# Fitting a helical minibinder to a DUF6532 domain

A surface of aromatic and aliphatic side chains, interspersed with histidines, threonines and charged groups, poses a double problem. A binder has to match its oily contours without burying polar groups that lack hydrogen-bond partners. Here the surface belongs to a DUF6532 domain-containing protein from Hydnum rufescens UP504, and the binder has 68 residues in two helices. All structures and outcomes below are computed predictions, untested by experiment.

Target sequence: MSMKKMCMQAYWRKHEDPHIWLVIKCAIHGFHFLMLTWDIFGNQTVMCKHANVAFETAFKDSGIECFKVAPAMVNMLFKLISSFCSKFKEFSQVHVLILYNFATLETPEEISAVVQAALFEENFSFHTHDITKKTQKQATTANAFIDALMPMPPKVIAFTLTVIQNVLERWQTGLCVDIGLFADKYHPHYQGHLKWIKSWGKSTPVNGERSALN

Starting binder: MKIIDEDEEEIESLIKIIDNLQEFVKKISTSSEPSSGQKRFLAGLQLVLTFLKSFFQIFLSIIREIKR

Predicted starting complex, target first:
């Protein structure tokens, strides 16, 4: 991350006018916000669209003439999203080791058993229990937790569940295997999670009116 | 910069919500005798909260770096 941040600053410094550089910072932030909260699995066409929107918005808001976003600049923005995903996956890997207490397991077979149990019917998530508890009177506490999560962007929650699944699958044999977060493999899981999370607001009319980050 | 500051404050607020939920889950897990179904629900929720917090902490660090 830090080396890539330094390289990006070098690439953007040709606009060393402080006012233009500030507008570029706002545009970079706007791009990150859009991608990370709306389209984290977006293809290159979606990413190019968001990059141009973010730059046009930032320049318009500042009253400075917008320049066209060059392909090299768009490619650098893509690398930022890739770096975020890699860092999040690495951090999540550390948390899987801690939460499942892998250090106390003596064999790959013991680790594999824990991981396979967690992956079975998505037991690593509260997804199945939430559906069941919505139909039961004793689900009141579970619904209170779901309501407290409602301010979270649904797409971020869905992506988080997808990353957890990817990280667990790396250990499915009990030995860590680097498995990429490939869109064609994980996008269907993401969409399933997203569909479930979006249903939270519709089952409670008051909460359904408060979902702002879709 | 005002939009960046507003987004930073929103992300900090989301992290605070996650912190509060994590504390509540720990209190329920240690001070009551939950059923096996409740244990799985709480474990899954705790896992999701931990990963979700990491997402926003990384995002927050990027926002602060862009501001610098």
């Amino acid at each position: 991350m830090s080396m890539k941040k330094m390289c990006m600053q070098a690439y953007w410094r040709k606009h060393e006018d402080p006012h233009i550089w500030l507008v570029i910072k706002c545009a970079i932030h706007g791009f990150h916000f859009l991608m990370l909260t709306w389209d984290i699995f977006g293809n290159q066409t979606v990413m190019c669209k968001h990059a141009n929107v973010a730059f046009e918005t930032a320049f318009k808001d500042s009253g400075i003439e917008c320049f066209k976003v060059a392909p090299a600049m768009v490619n650098m923005l893509f690398k930022l999203i890739s770096s975020f995903c890699s860092k999040f996956k690495e951090f999540s890997q550390v948390h899987v080791l801690i939460l499942y207490n892998f250090a106390t397991l003596e064999t790959p077979e013991e680790i594999s058993a824990v991981v396979q149990a967690a992956l079975f019917e998505e037991n690593f998530s509260f997804h199945t229990h939430d559906i069941t508890k919505k139909t039961q009177k004793q689900a009141t506490t579970a619904n209170a937790f779901i309501d407290a999560l409602m301010p979270m962007p649904p797409k971020v929650i869905a992506f988080t569940l997808t990353v957890i699944q990817n990280v667990l699958e790396r250990w499915q044999t009990g030995l860590c295997v680097d498995i990429g977060l490939f869109a064609d493999k994980y996008h269907p899981h993401y969409q399933g999670h997203l569909k479930w999370i979006k249903s939270w607001g519709k089952s409670t009319p008051v909460n359904g009116e408060r979902s702002a980050l879709n | 910069m005002k939009i960046i500051d507003e987004d930073e404050e929103e992300i900090e607020s989301l992290i605070k919500i996650i912190d509060n939920l994590q504390e509540f889950v720990k209190k329920i897990s240690t001070s009551s005798e939950p059923s096996s179904g409740q244990k799985r629900f709480l474990a899954g929720l705790q896992l999701v909260l931990t990963f979700l917090k990491s997402f926003f902490q990384i995002f927050l660090s990027i926002i602060r770096e862009i501001k610098r």

Each trial makes one or more swaps in the binder and is compared with the reference, the best design so far.

## The second helix and the centre of the site

In trial 1, do I4L, G37E and L52S together damage predicted binding?

They don't; predicted binding improves. Binder S52 gives up leucine's packing against target V156, I157 and T160 for a hydrogen bond to T160. Where glycine has no lasting contact, E37 hydrogen-bonds to target H129 and rests against I131. Binder L4 keeps target C26 but loses H29, while the residues before it gain target T57, A58 and D61. Any of these changes could contribute, and all three swaps pass into the new reference.

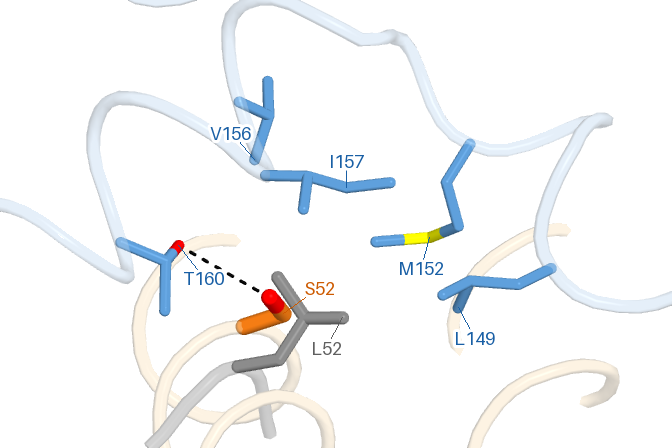
L52S near target V156, I157 and T160, with the old side chain gray, the new one orange and target residues blue. Only one of the repeated predictions is pictured each time, with dashes for its possible hydrogen bonds; the text counts only contacts that most of the models share.

Is trial 2, with Q46M, L47V and V48I, predicted to be affinity-enhancing, affinity-reducing or affinity-neutral?

It is affinity-reducing in the model, so the reference stays. Binder position 46 only grazes target L99 either way, and I48 retains valine's partners, target F126 and L161. The shorter V47 keeps target L99 and I164 but loses Y100 and F124. That lost reach is a plausible cause, though the binder's N-terminus also sheds contacts.

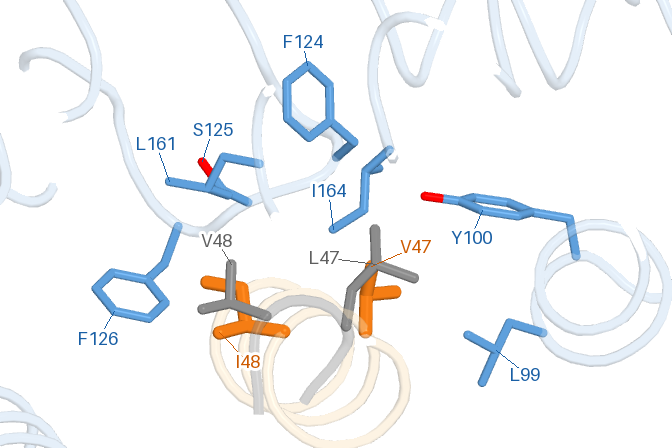
V48I and L47V with target L99, Y100, F124, F126, L161 and I164.

For trial 3, F55I, in which direction does predicted binding move, if any?

Downward: modelled binding deteriorates, and F55 stays. The binder's ring sits among target L36, T37, F84, F88, V156 and F159, whereas isoleucine reaches only L36, F88 and F159. Both side chains are hydrophobic, so this pocket appears to need size and shape as well.

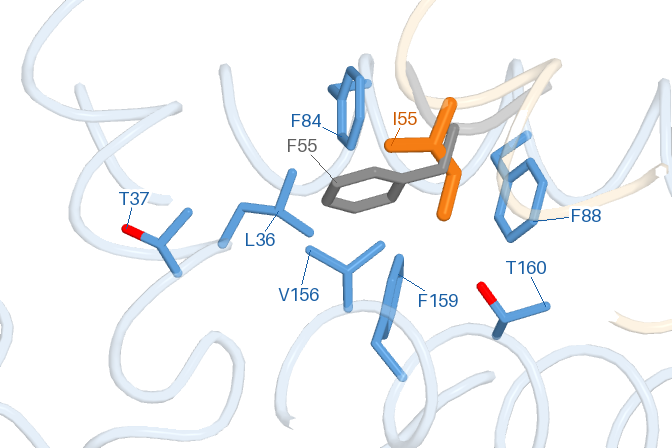
F55I among target L36, T37, F84, F88, V156 and F159.

In trial 4, is the effect of L47S, F51Y and I62S on predicted affinity positive, negative or null?

The predicted effect is strongly negative, and none is kept. Binder S47 only brushes the hydrophobic patch that leucine covers, and S62 loses already faint contact with target H29 and F84. Binder Y51 hydrogen-bonds to the backbone of target S92 and V96, but loses phenylalanine's packing with V96 and V163. Nearby, binder F55 slips from target L36 and T37. The new bonds apparently cannot repay the lost packing.

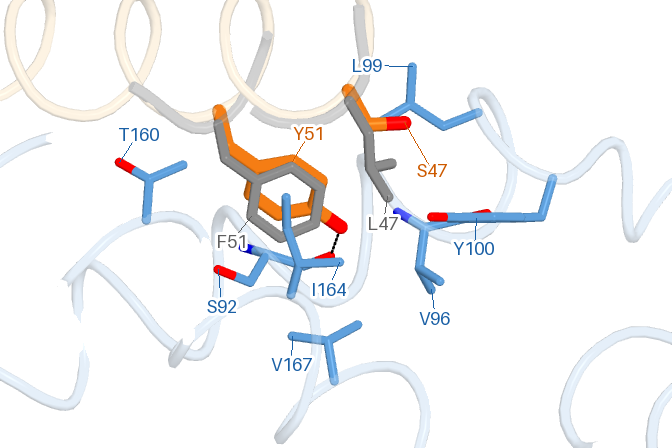
F51Y and L47S with target S92, V96, L99, Y100 and I164.

Should trial 5, with L14D, I17W and F51H, be considered a predicted downgrade from the reference?

Yes, a large predicted downgrade, and it is discarded. Binder D14 loses leucine's contact with target M152, while W17 stays against target P151 and adds a hydrogen bond to the A148 backbone. Binder H51 bonds to target S92 and meets F88 and F91, but leaves H95, V96 and V163. Putting polar groups in oily surroundings at 14 and 51 may be costly, though their shares cannot be separated.

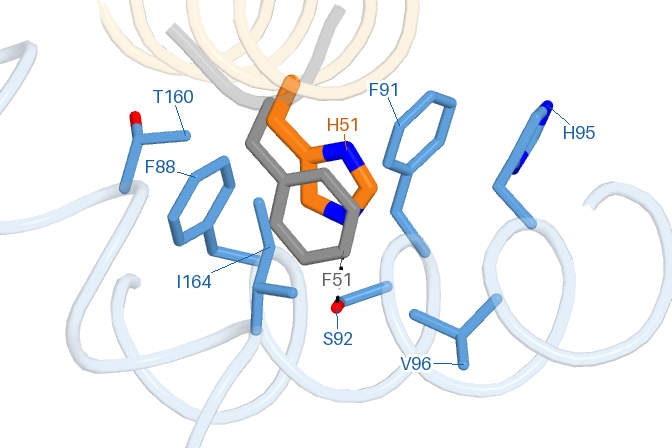
F51H among target F88, F91, S92, H95, V96, T160 and I164.

## The first helix and contacts across the site

In trial 6, do L21Q, F24A and R40D harm predicted binding?

They don't; predicted binding is stable, and the reference is unchanged. Binder Q21 loses target L149 but keeps F145 and A148. Binder A24 still meets target F145, and D40, like arginine, lies against target H129. With most partners retained, this flank seems tolerant of changes in size and charge.

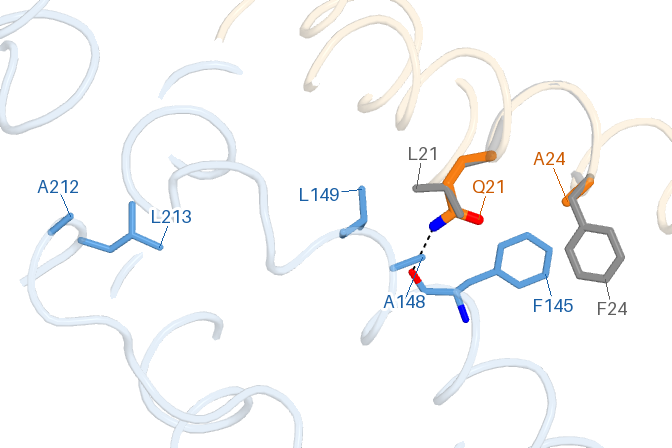
L21Q and F24A beside target F145, A148 and L149.

Does trial 7, with M1N, D7Q and F51L, count as enhancing, reducing or neutral for predicted affinity?

It sharply reduces predicted affinity and is set aside. Binder M1 nestles against target C26, A58 and D61, whereas asparagine merely skims C26. Binder Q7 preserves the hydrogen bond to target H29 but lacks aspartate's charge. Binder L51 exchanges target V96 and V163 for F88 and F91. Since the N-terminus and the centre change together, this trial alone cannot locate the damage.

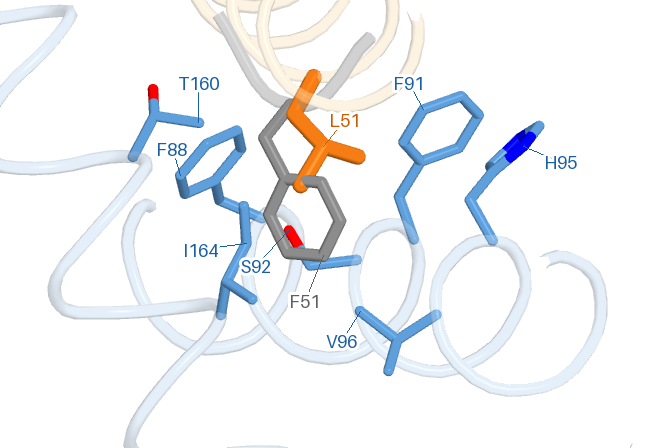
F51L with target F88, F91, S92, H95, V96, T160 and I164.

## The rim from target H129 to F145

For trial 8, R40K, which way does predicted binding shift, if at all?

No clear shift is predicted, and R40 stays. Lysine lies against target H129 just as arginine does. Since aspartate also manages this in trial 6, the contact probably depends little on charge.

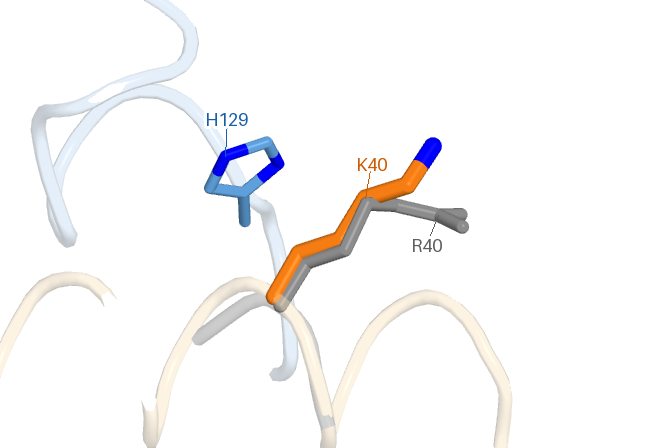
R40K beside target H129.

In trial 9, is the computed effect of F24A alone on affinity positive, negative or null?

The computed effect is about null, and F24 stays. Alanine still touches target F145, and binder I28 and F41 gain contact with that ring, while binder S35 forms a hydrogen bond to target Q138. Neighbours may make up for the missing bulk.

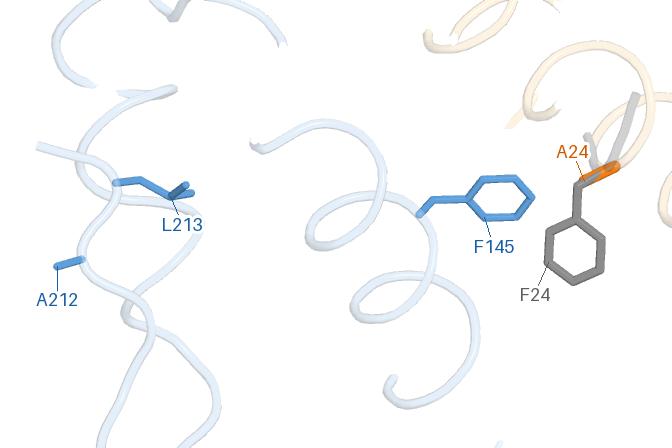
F24A with target F145, A212 and L213.

Is trial 10, Q38Y, a predicted step down from the reference?

No, it is essentially a lateral move in the model and is not adopted. Tyrosine loses glutamine's hydrogen bond to target Q138 but remains against I131 and Q138. That bond seems to add little, as is common where water can supply an alternative partner.

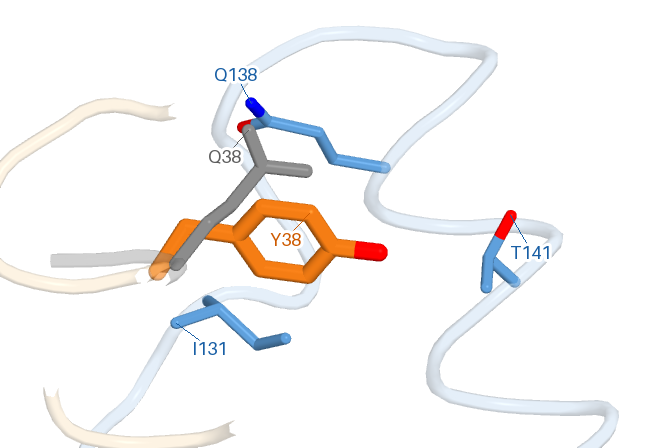
Q38Y near target I131, Q138 and T141.

In trial 11, does E37R weaken predicted binding?

It doesn't; predicted binding holds roughly steady, and E37 stays. Arginine still touches target H129, but loses the hydrogen bond to it and the contact with I131. It also brings positive charge near target K134. These changes look unfavourable, so they do not explain the neutral result.

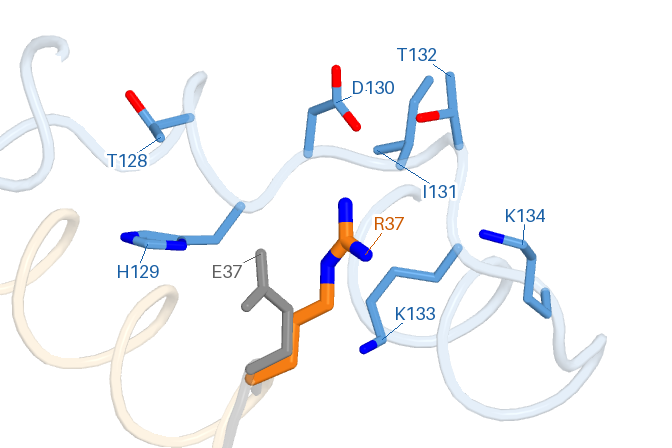
E37R beside target H129, I131 and K134.

## The central pockets and their neighbours

Is trial 12, L47M, expected to enhance affinity, reduce it or leave it alone?

It is expected to reduce affinity, so L47 stays. Methionine keeps target L99, Y100 and I164 but loses F124. Binder T50 also leaves target L99, and binder S54 loses a hydrogen bond to target H95. Together with the valine and serine trials, this isolated swap suggests that leucine's combination of length and branching suits the patch.

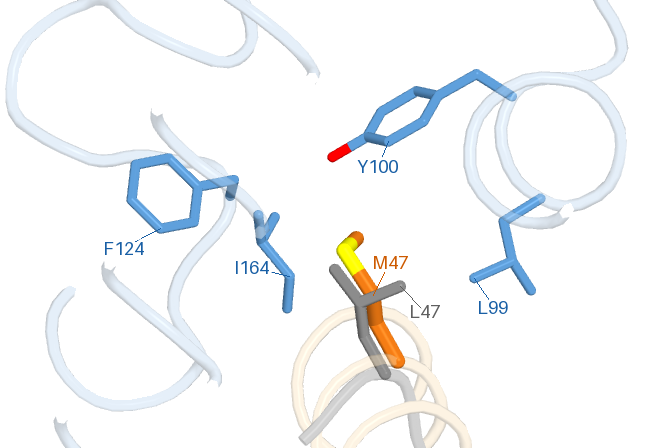
L47M among target L99, Y100, F124 and I164.

For trial 13, with I3M, R40D and F55A, what is the direction of any change in predicted binding?

Downward: predicted binding weakens, and the reference stands. Binder M3 keeps target T57 and the backbone hydrogen bond to D61, adding C26 and A58. Binder D40 still meets target H129. Of the whole phenylalanine pocket, however, A55 touches only target F84 and F88. Given trial 3, the emptied pocket is the likeliest cause, although it is not isolated here.

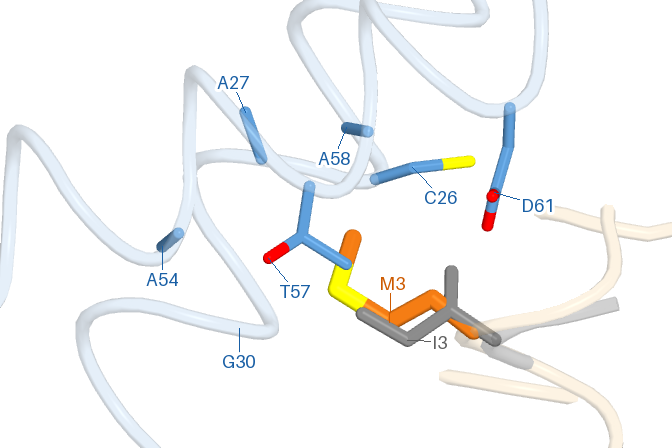
I3M near target C26, T57, A58 and D61.

In trial 14, does F51L alone have a positive, negative or null effect on predicted affinity?

The predicted effect is positive, and this design becomes the reference. Leucine keeps target S92, H95, T160 and I164 while trading V96 and V163 for F88 and F91. A smaller side chain that remains nonpolar may seat the helix more comfortably. The same swap appears in trial 7, so that loss points to M1N, D7Q or their interplay with L51. A losing combination can conceal a useful swap.

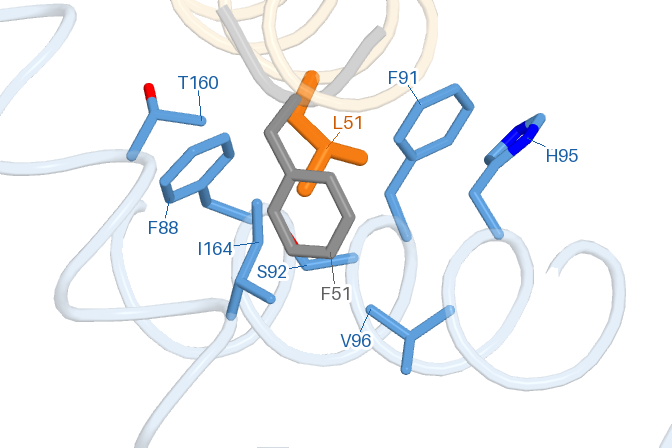
F51L among target F88, F91, S92, H95, V96, T160 and I164.

Should trial 15, with D7Q, V48N and I62M, be called a predicted downgrade from this new reference?

Yes, it is a predicted downgrade and is dropped. Binder Q7 keeps its bond to target H29 but loses F33, and M62, like isoleucine, hardly reaches target H29 and F84. Binder N48 retains target F126, exchanges L161 for T160 and hydrogen-bonds to the I157 backbone. Burying an amide may cost more than that bond returns, but D7Q, also present in trial 7, is another suspect.

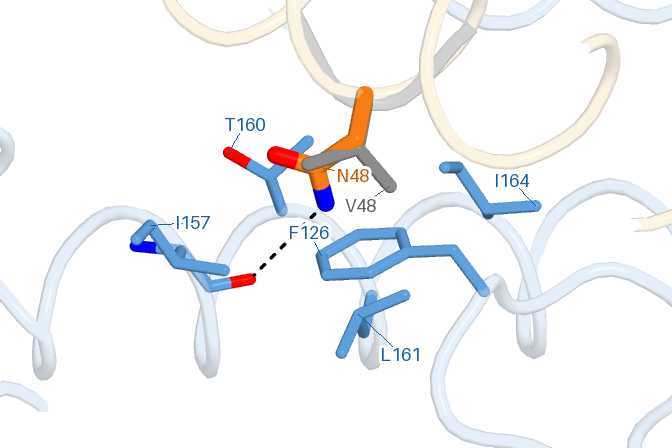
V48N with target F126, I157, T160 and L161.

In trial 16, do I17H, S54F and I62M impair predicted binding?

They don't; predicted binding is about the same, and the reference is retained. Binder H17 turns glancing contacts into a hydrogen bond to the target A148 backbone and packing against P151. Binder F54 adds target F88 to serine's contact with F91, and M62 reaches target H32. The added contacts bring no clear predicted gain, for reasons they do not reveal.

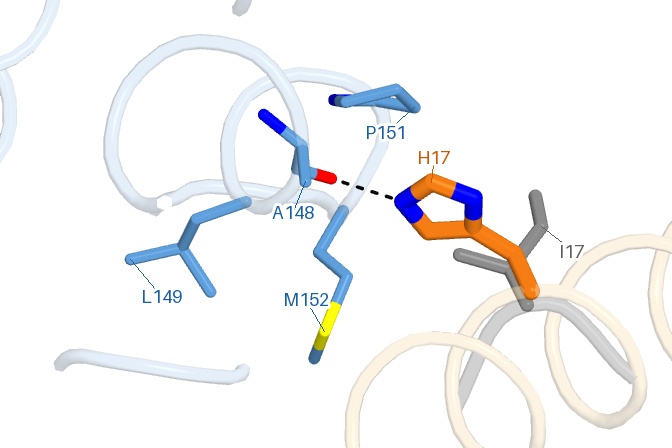
I17H near target A148, L149, P151 and M152.

## The whole interface

The best design overall comes from trial 14. It carries I4L, G37E, F51L and L52S, has a confidently modelled interface and is predicted to bind better than the start.

Final binder: MKILDEDEEEIESLIKIIDNLQEFVKKISTSSEPSSEQKRFLAGLQLVLTLSKSFFQIFLSIIREIKR

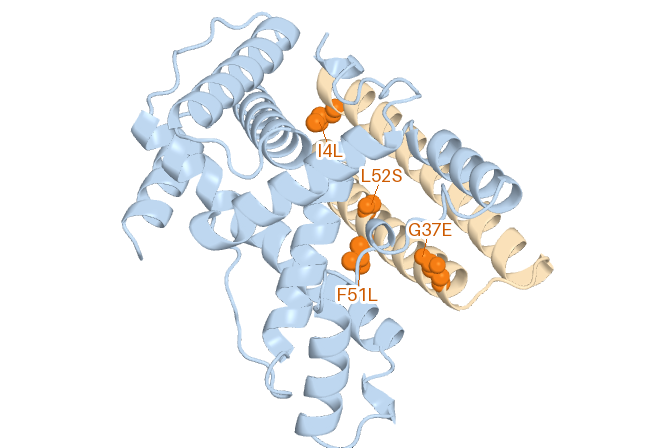
The final complex, with the target pale blue, the binder pale orange and the side chains that differ from the start as orange spheres.

The predictions favor a row of well-fitted hydrophobic side chains on the binder's second helix. Single swaps support leucine at 47 against target L99 and I164, leucine at 51 among target F88, F91 and H95, and phenylalanine at 55 in the pocket formed by target L36, F84, F88 and F159. Evidence from combined swaps is less direct, but supports a nonpolar residue at 48, serine at 52 to pair with target T160, and keeping binder M1 and D7.

Binder positions 24, 37, 38 and 40 accept the alternatives tried with little predicted change. The predictions argue against shrinking 55, replacing the leucine at 47, or bringing polar groups into 47, 48 and 51, even where they form a new hydrogen bond.